# An antibody Fv against a cytochrome oxidase copper A domain protein

The target is a cytochrome oxidase subunit II copper A binding domain-containing protein from Pseudomonadota.

Target (residues written without a prefix): MHRRTMIALLAGSALGAARLAAETPAEIRISAKKFEFHPNRVTVKAGQPVMLVLTSEDRIHGFKMPDLGVRTDIVPGQETRVALLPTKPGSFTFFCDVFCGGGHEDMDGTLIVAA

Starting Fv (heavy chain H: and light chain L:, each numbered sequentially): VH: QVQLVQSGAEVKKPGASVKVSCKASGYKFTSNWMHWVRQAPGQGLEWMGYIEPKFGHTKYNEKFKGKATMTSDTSASTAYMELSSLRSDDTAVYYCARENIFKGPGMDYWGQGTTVTVSS VL: DIVMTQSPSTLSASVGDRVTITCKASQSIDTAFAWYQQKPGKAPKLLISDASFLQSGVPSRFSGSGSGTEFTLTISSLQPDDFATYFCQQFYNYPSTFGQGTKLEIK

Folding the sequences together gives this model.
């Protein structure tokens, strides 16, 4: 569960601490390895901010979702974060666009944007 | 009034092919995915793959790559699955099943099933 | 592949009993999960989508719960019409996979 930071209530020194309100996007973790994404079927809601958190279990992979204008590398040893605000319901293919071997052509998944 | 009507039972010899049809009515064919599921005699359910009729995109269970070919004809609101190089262990009931991906996971309407029997 | 393991494989119960069927996933699948009922010679029927959403026309004695790796189907008061085999299915990762089934027999 993501920690929410609330907007600070200006309280006198009696409370001691201000809380900051912040809305973080829902995080969706996708790992990549030869030759799959996990998960490879992801559902989000239209109008809800999303943070894709991409990791690699083996080597560099591509992450391309052209209908939503997304392209990034997934580099081993670090998290790659992609912010989305999908507005239209639909299904959108994402795939690895960095050749990774004999199963590469099937390394894809679907982002479903539900109303 | 959503209805999926599959083609009739088939008896085939090993090495033959069969093409099962699944005609859809009562909904927008191109706004829904069509899955294929098999059930061998006395066995559970096994997911074979799906077709997305709007774009013709398919996803296959790796077990059935090279065995099954899924297609659709949007003008006829019909999905097809062809099985090639049939063997006796392809004997099963084959179902088509609709998924409305916007209503959540699950195949909400199923065809009546098509029995394919492969025997010498 | 995500393995879906149902328990029990066979369940005998009497009309009026409360019964519970469990499905465990080999890894987290969030709520990308459905329950089906299948009677002999018939196609499966969707009972529950997204782990807990009862489908239209399914009696209210059926309910589903769970997220992550463990899911339950509950029939609050068993009726003769509930004699069937029940399957779970995950939609989190391809290939989509079913549990092996639970046969519910009425004593």
């Amino acid at each position: 569960m993501h920690r929410r930071t609330m907007i600070a209530l200006l309280a006198g020194s009696a409370l001691g601490a201000a809380r900051l309100a912040a809305e973080t996007p829902a995080e969706i973790r996708i790992s990549a390895k030869k030759f799959e994404f996990h998960p490879n079927r992801v559902t989000v809601k239209a109008g809800q901010p999303v943070m894709l958190v991409l990791t690699s279990e083996d080597r560099i992979h591509g992450f391309k979702m052209p209908d939503l204008g997304v392209r990034t590398d997934i580099v081993p040893g670090q998290e790659t974060r992609v912010a989305l605000l999908p507005t239209k319901p639909g299904s959108f293919t994402f795939f690895c666009d960095v050749f990774c071997g004999g199963g590469h052509e099937d390394m894809d998944g679907t982002l479903i944007v539900a109303a | 009034q959503v209805q999926l009507v599959q083609s009739g039972a088939e008896v085939k010899k090993p090495g033959a092919s069969v093409k099962v049809s699944c005609k859809a009515s009562g909904y927008k064919f191109t706004s829904n995915w069509m899955h294929w599921v098999r059930q061998a005699p006395g066995q559970g359910l096994e997911w074979m793959g799906y077709i997305e009729p709007k774009f013709g995109h398919t996803k296959y269970n790796e077990k059935f790559k090279g065995k099954a070919t899924m297609t659709s004809d949007t003008s006829a609101s019909t999905a097809y699955m062809e099985l090639s190089s049939l063997r006796s262990d392809d004997t099963a009931v084959y179902y088509c099943a609709r998924e409305n991906i916007f209503k959540g996971p699950g195949m909400d309407y199923w065809g009546q099933g098509t029995t394919v029997t492969v025997s010498s | 592949d995500i393995v879906m393991t149902q328990s029990p494989s066979t369940l005998s119960a009497s009309v009026g009993d409360r019964v519970t069927i469990t499905c465990k996933a080999s890894q987290s699948i969030d709520t990308a999960f459905a329950w089906y009922q299948q009677k002999p010679g018939k196609a499966p029927k969707l009972l529950i989508s997204d782990a807990s959403f009862l489908q239209s026309g399914v009696p209210s004695r059926f309910s589903g719960s769970g997220s992550g790796t463990e899911f339950t189907l509950t029939i609050s008061s068993l009726q003769p019409d509930d004699f069937a085999t029940y399957f779970c299915q995950q939609f989190y990762n391809y290939p989509s996979t079913f549990g092996q089934g639970t046969k519910l027999e009425i004593k």

All structures and effects on binding described here come from calculation, not experiment.

## Aromatic side chains facing the target's strands

The first variant combines H:W33M, H:Y50K, L:F91I and L:Y94K, and is predicted to bind far worse than its parent, the starting design. In the parent, H:W33 rests on T110, which H:Y50 grazes, while L:F91 lies against R41 and L:Y94 against N40 and R41. With all four rings gone, no reliable pose emerges, and the loss cannot be assigned to one edit.

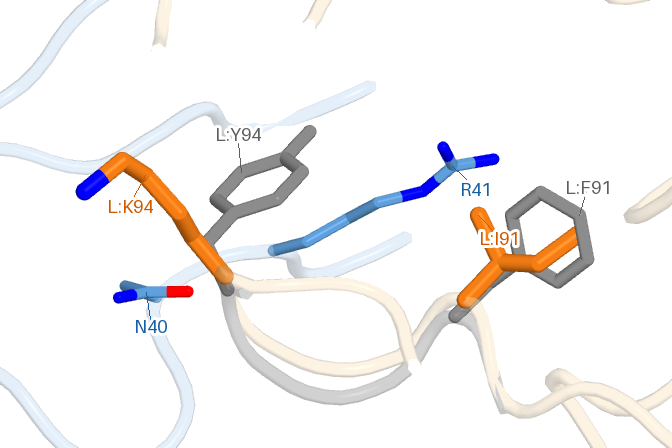
L:Y94K and L:F91I near N40 and R41, with the variant laid onto the parent's pose, old side chains in gray, new ones in orange and target residues in blue. Here and below, any dashes link polar atoms that lie close in one sampled model; only those that persist from model to model count as bonds in the text.

H:W33V, alone in CDR-H1, is strongly disfavored by the calculation. Again the Fv finds no dependable placement. Valine is hydrophobic but probably too small to replace the broad indole surface over T110.

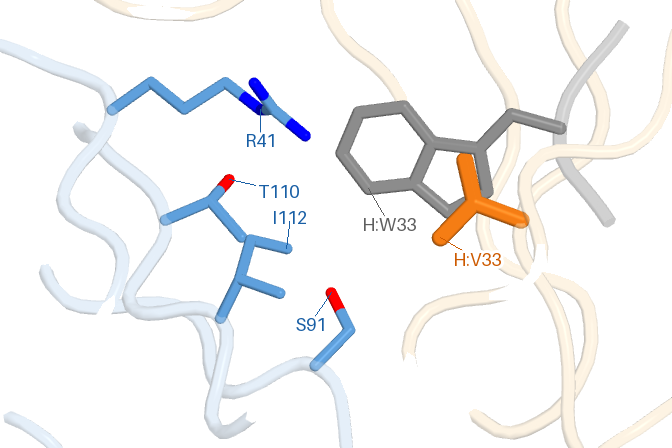
H:W33V with target residues R41, S91, T110 and I112.

In CDR-H3, H:F102V comes out far ahead in the prediction and becomes the parent. Phenylalanine touches P89, G90, I112 and V113; valine keeps only P89 but adds a main-chain hydrogen bond with the backbone of A115. H:W33 and H:I101 now reach S91, and L:Y94 hydrogen-bonds to R41. The smaller side chain may let the whole Fv settle more closely.

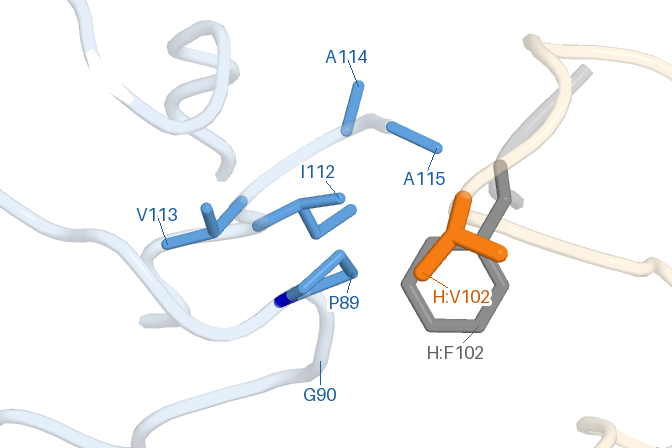
H:F102V beside target residues P89, G90 and I112 through A115.

## CDR-L3 and the surrounding loops

Together, H:E52D, H:H57I, L:N93S and L:Y94S are expected to hurt greatly. The serines give up the hydrogen bonds of L:N93 to H38 and N40 and the side-chain contacts of L:Y94 with N40 and R41. In CDR-H2, H:I57 gains packing on T93, but the shorter H:D52 loses the hydrogen bond to S91. The stripped CDR-L3 contacts are a plausible cause.

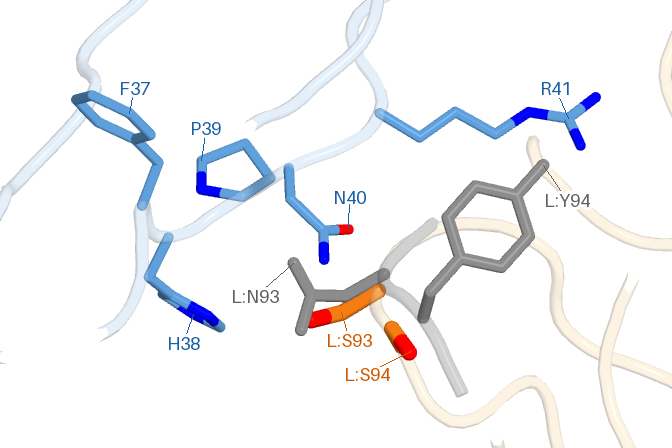
L:N93S and L:Y94S along target residues F37 through R41.

The variant with H:F55N in CDR-H2 and L:F53S in CDR-L2 is predicted to bind much better, and both edits are carried forward. Neither position touches the target steadily before or after, so the contacts do not explain the gain.

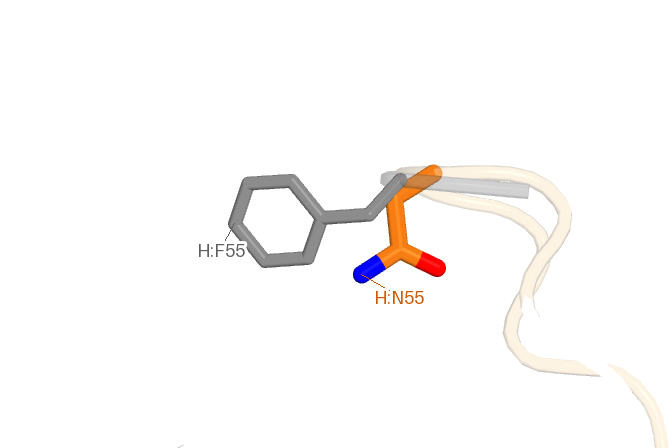
H:F55N, with no target residue near enough to be drawn.

Pairing H:E99D with L:Y94N leaves the variant far behind in the prediction. The shorter CDR-H3 acid keeps its salt bridge to R41, but L:N94 holds only N40, without tyrosine's packing and hydrogen bond to R41. H:I101 also leaves S91 and I112. Charge pairing alone seems insufficient at R41.

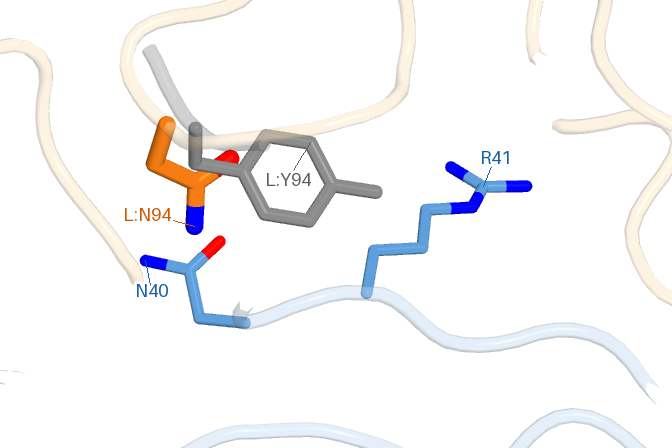
L:Y94N next to target residues N40 and R41.

H:Y50T, L:Q27R, L:N93D and L:Y94D are, as a set, heavily disfavored by the calculation. In CDR-L1, L:R27 loses the hydrogen bond to H38, while H:T50 no longer grazes T110. Both aspartates hydrogen-bond to the target, yet L:D94 abandons R41 despite its complementary charge, perhaps because it lacks tyrosine's reach and flat face.

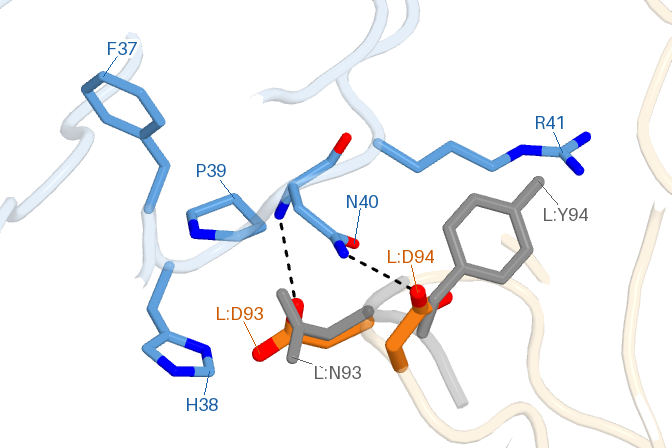
L:N93D and L:Y94D along target residues F37 through R41.

A variant carrying H:E52D, H:I101V, L:A32S and L:N93Q is predicted to bind better and becomes the parent. The longer L:Q93 keeps asparagine's contacts, adds a hydrogen bond to the F37 backbone and lies against P39 and N40. L:S32 just brushes R41. H:D52 loses its hydrogen bond to S91, and H:V101 retains I112 but not S91. Elsewhere, H:K54 and H:K59 gain bonds to the backbones of S91 and D106, respectively. Glutamine's reach is a likely contributor, though no variant isolates it.

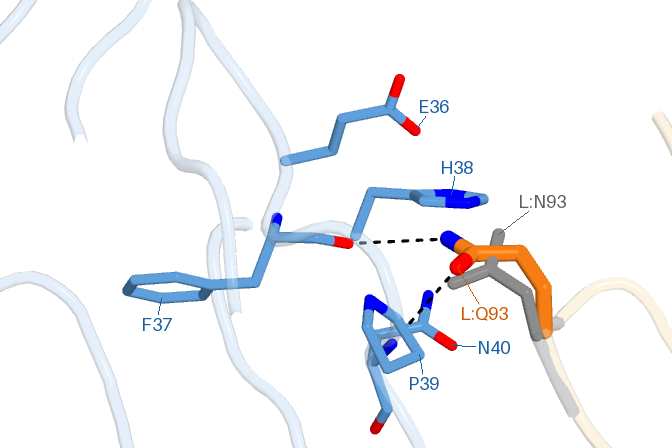
L:N93Q beside target residues E36 through N40.

## Around R41 and I112

L:S32T with L:Y92R comes out about level in the prediction, and the parent stays. Threonine grazes R41 as serine does. L:R92 preserves the packing on P39 and adds a backbone-to-backbone hydrogen bond with R41, suggesting that arginine's long stem can stand in for this ring.

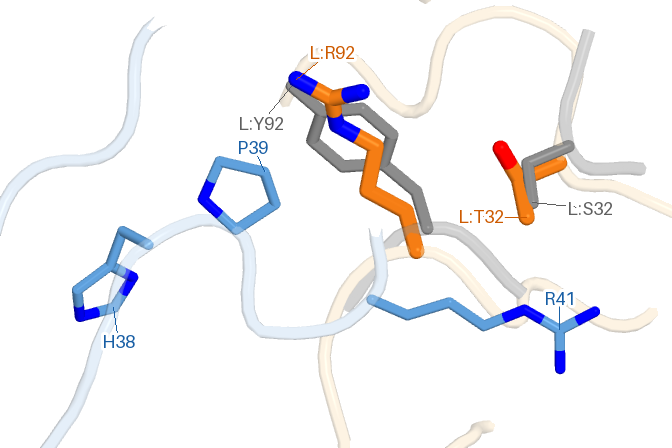
L:Y92R and L:S32T with target residues H38, P39 and R41.

The combination of H:W33L, H:H57R, H:M107L and L:F91I is expected to hurt badly. The pose shifts: H:L33 still meets S91 and T110, and H:R57 gains F95 and a salt bridge to D108, but L:I91 trades packing on R41 for a backbone hydrogen bond. CDR-H3 loses I112 and P89, and H:D52 approaches the like-charged D67. Position H:107 has no steady contact either way. The new contacts apparently cannot compensate for the displaced ones.

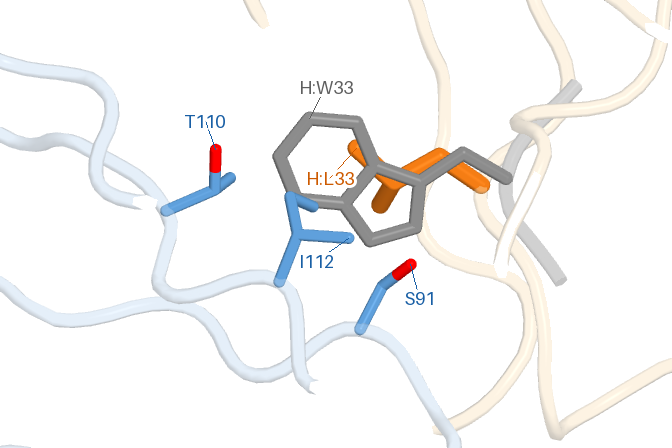
H:W33L near target residues S91, T110 and I112, with the parent laid onto the new pose.

With H:V101L, H:V102N, L:Y92A and L:Y94D, the Fv is predicted to bind far worse. H:L101 stays on I112, but the polar H:N102 leaves P89 and G90 and contacts only A115. L:A92 exchanges packing on P39 for backbone hydrogen bonds, and L:D94 again lets go of R41. Hydrogen bonds appear to be a poor substitute for the lost packing.

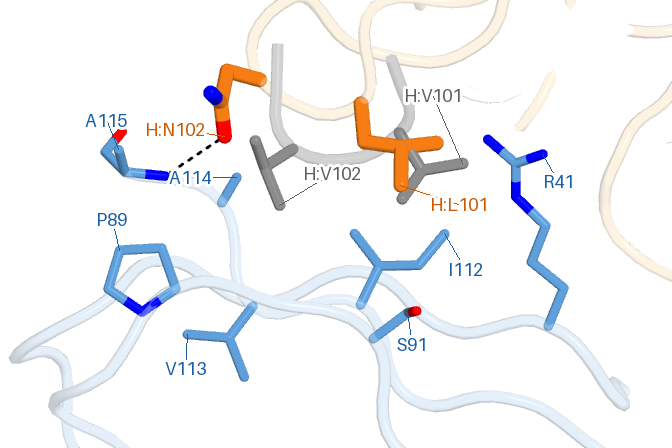
H:V102N and H:V101L among target residues including P89, I112 and A115.

Two CDR-L3 edits, L:F91R and L:Y92W, are strongly disfavored by the calculation. Tryptophan keeps the P39 contact, but L:R91 puts a positive charge beside R41, where a neutral ring lies in the parent. The pose moves, and H:K54 and H:K59 lose their bonds to the target backbone. Repulsion is the likeliest explanation.

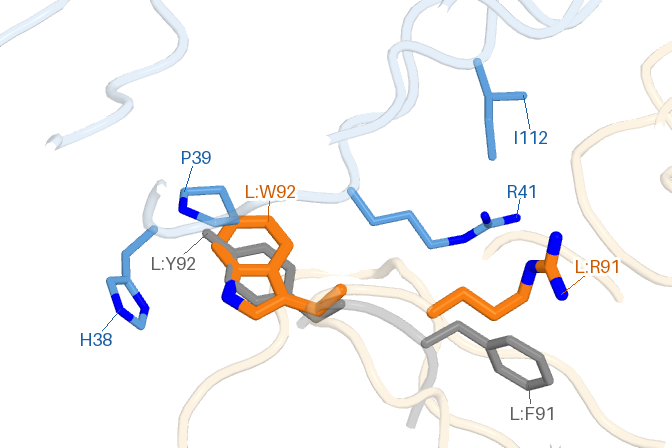
L:Y92W and L:F91R with target residues H38, P39, R41 and I112.

## The flanks at S91, H38 and D108

On its own, H:D52S comes out far behind in the prediction. Aspartate only skims S91, and serine makes no steady contact, so little changes directly. However, H:K54 and H:K59 lose their hydrogen bonds to the target backbone. The acid may help position these lysines within CDR-H2.

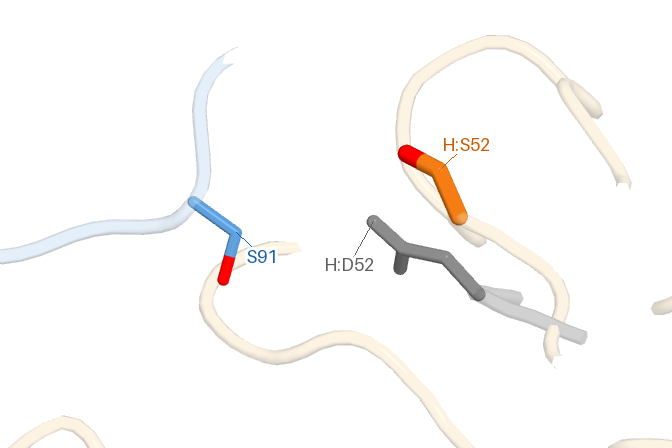
H:D52S near target residue S91.

L:S32K and L:Q93R together are expected to hurt considerably. Lysine reaches T43, but arginine keeps only H38, losing glutamine's contacts with F37, P39 and N40. L:Q27 also releases H38, and L:Y92 leaves P39. An amide, which both donates and accepts hydrogen bonds, probably suits this stretch of backbone better than a bulky guanidinium group.

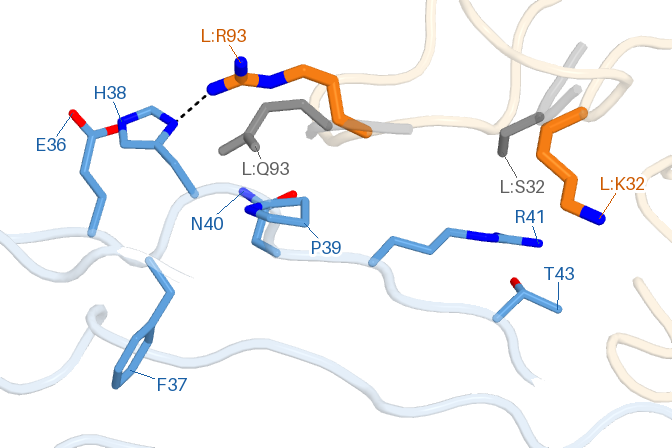
L:Q93R and L:S32K with target residues E36 through R41 and T43.

Made singly, H:W33L is predicted to bind much worse. Tryptophan covers S91 and T110, whereas leucine scarcely reaches S91, and hydrogen bonds from the light chain to F37 and H38 are lost as well. Taken with H:W33V, this suggests that the site needs the ring's breadth as well as its hydrophobicity.

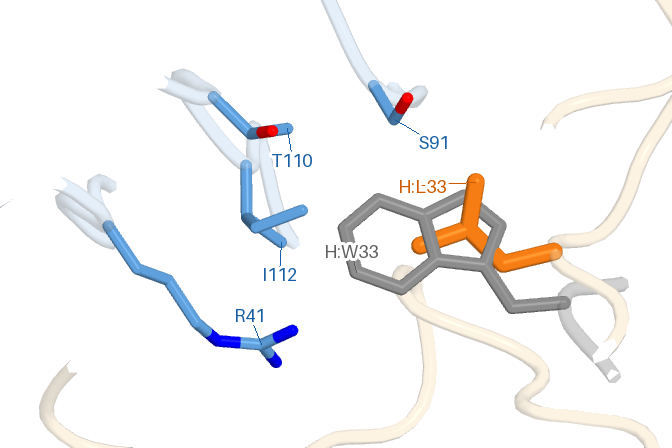
H:W33L with target residues R41, S91, T110 and I112.

H:K54N in CDR-H2 is expected to make little difference and is not kept. Asparagine loses the hydrogen bond to the S91 backbone and makes no steady replacement. That bond therefore seems dispensable, and its loss alone is unlikely to explain the H:D52S result.

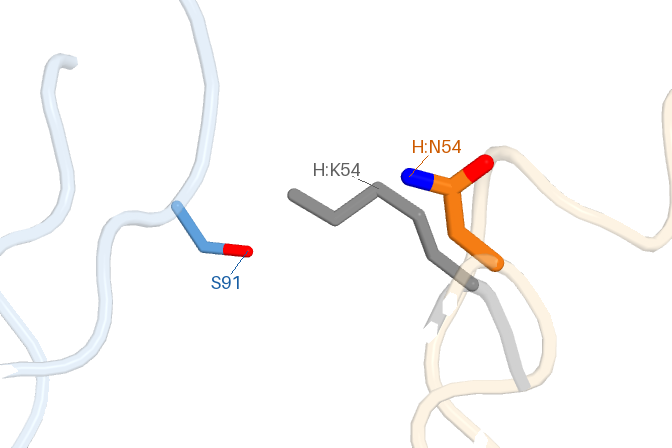
H:K54N near target residue S91.

The variant combining H:H57R, H:K59Y, H:P105W and L:F91E is heavily disfavored by the calculation. In the parent, H:H57 rests on D108, H:K59 forms a salt bridge with it, L:F91 lies against R41 and H:P105 grazes that arginine. The variant has no trustworthy pose, so its contacts cannot be read. Losing the salt bridge, removing the ring or crowding R41 could each contribute.

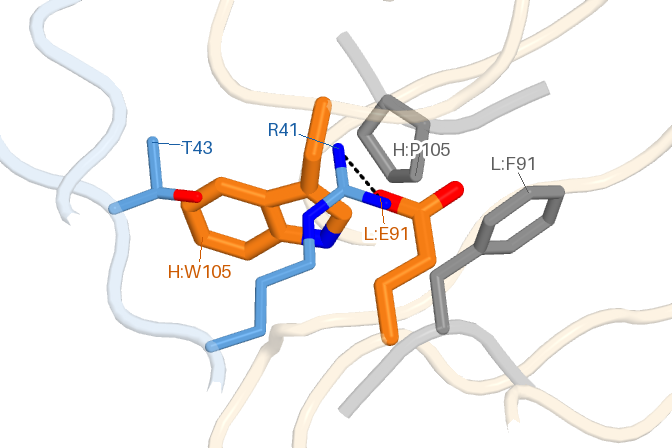
H:P105W and L:F91E near target residues R41 and T43.

## The whole interface

The best design carries H:E52D, H:F55N, H:I101V, H:F102V, L:A32S, L:F53S and L:N93Q. It is predicted to bind far better than the start, with a confidently modelled interface.

Its sequence: VH: QVQLVQSGAEVKKPGASVKVSCKASGYKFTSNWMHWVRQAPGQGLEWMGYIDPKNGHTKYNEKFKGKATMTSDTSASTAYMELSSLRSDDTAVYYCARENVVKGPGMDYWGQGTTVTVSS VL: DIVMTQSPSTLSASVGDRVTITCKASQSIDTSFAWYQQKPGKAPKLLISDASSLQSGVPSRFSGSGSGTEFTLTISSLQPDDFATYFCQQFYQYPSTFGQGTKLEIK

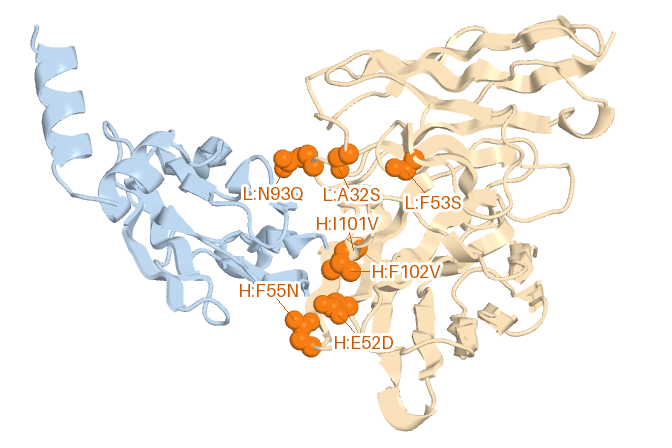
The final complex, with the target in pale blue, the binder in pale orange and side chains that differ from the start as orange spheres.

The predictions favor tryptophan at H:33 over S91 and T110, and a compact valine at H:102 against P89 and G90, with an aliphatic neighbor at H:101 on I112. Around R41 they favor an acid at H:99 and aromatic rings at L:91 and L:94, although these positions change only alongside others. Glutamine at L:93 appears to suit the F37 to N40 stretch. An acid is favored over serine at H:52, and lysines at H:59 and H:65 pair with D108 and D106. Small polar residues at H:55 and L:53 are jointly favored over phenylalanines, while H:54, L:32 and L:92 tolerate some change.

The predictions argue against shrinking H:W33, restoring phenylalanine at H:102, replacing the rings around R41 even with acids, or placing a positive charge beside that arginine.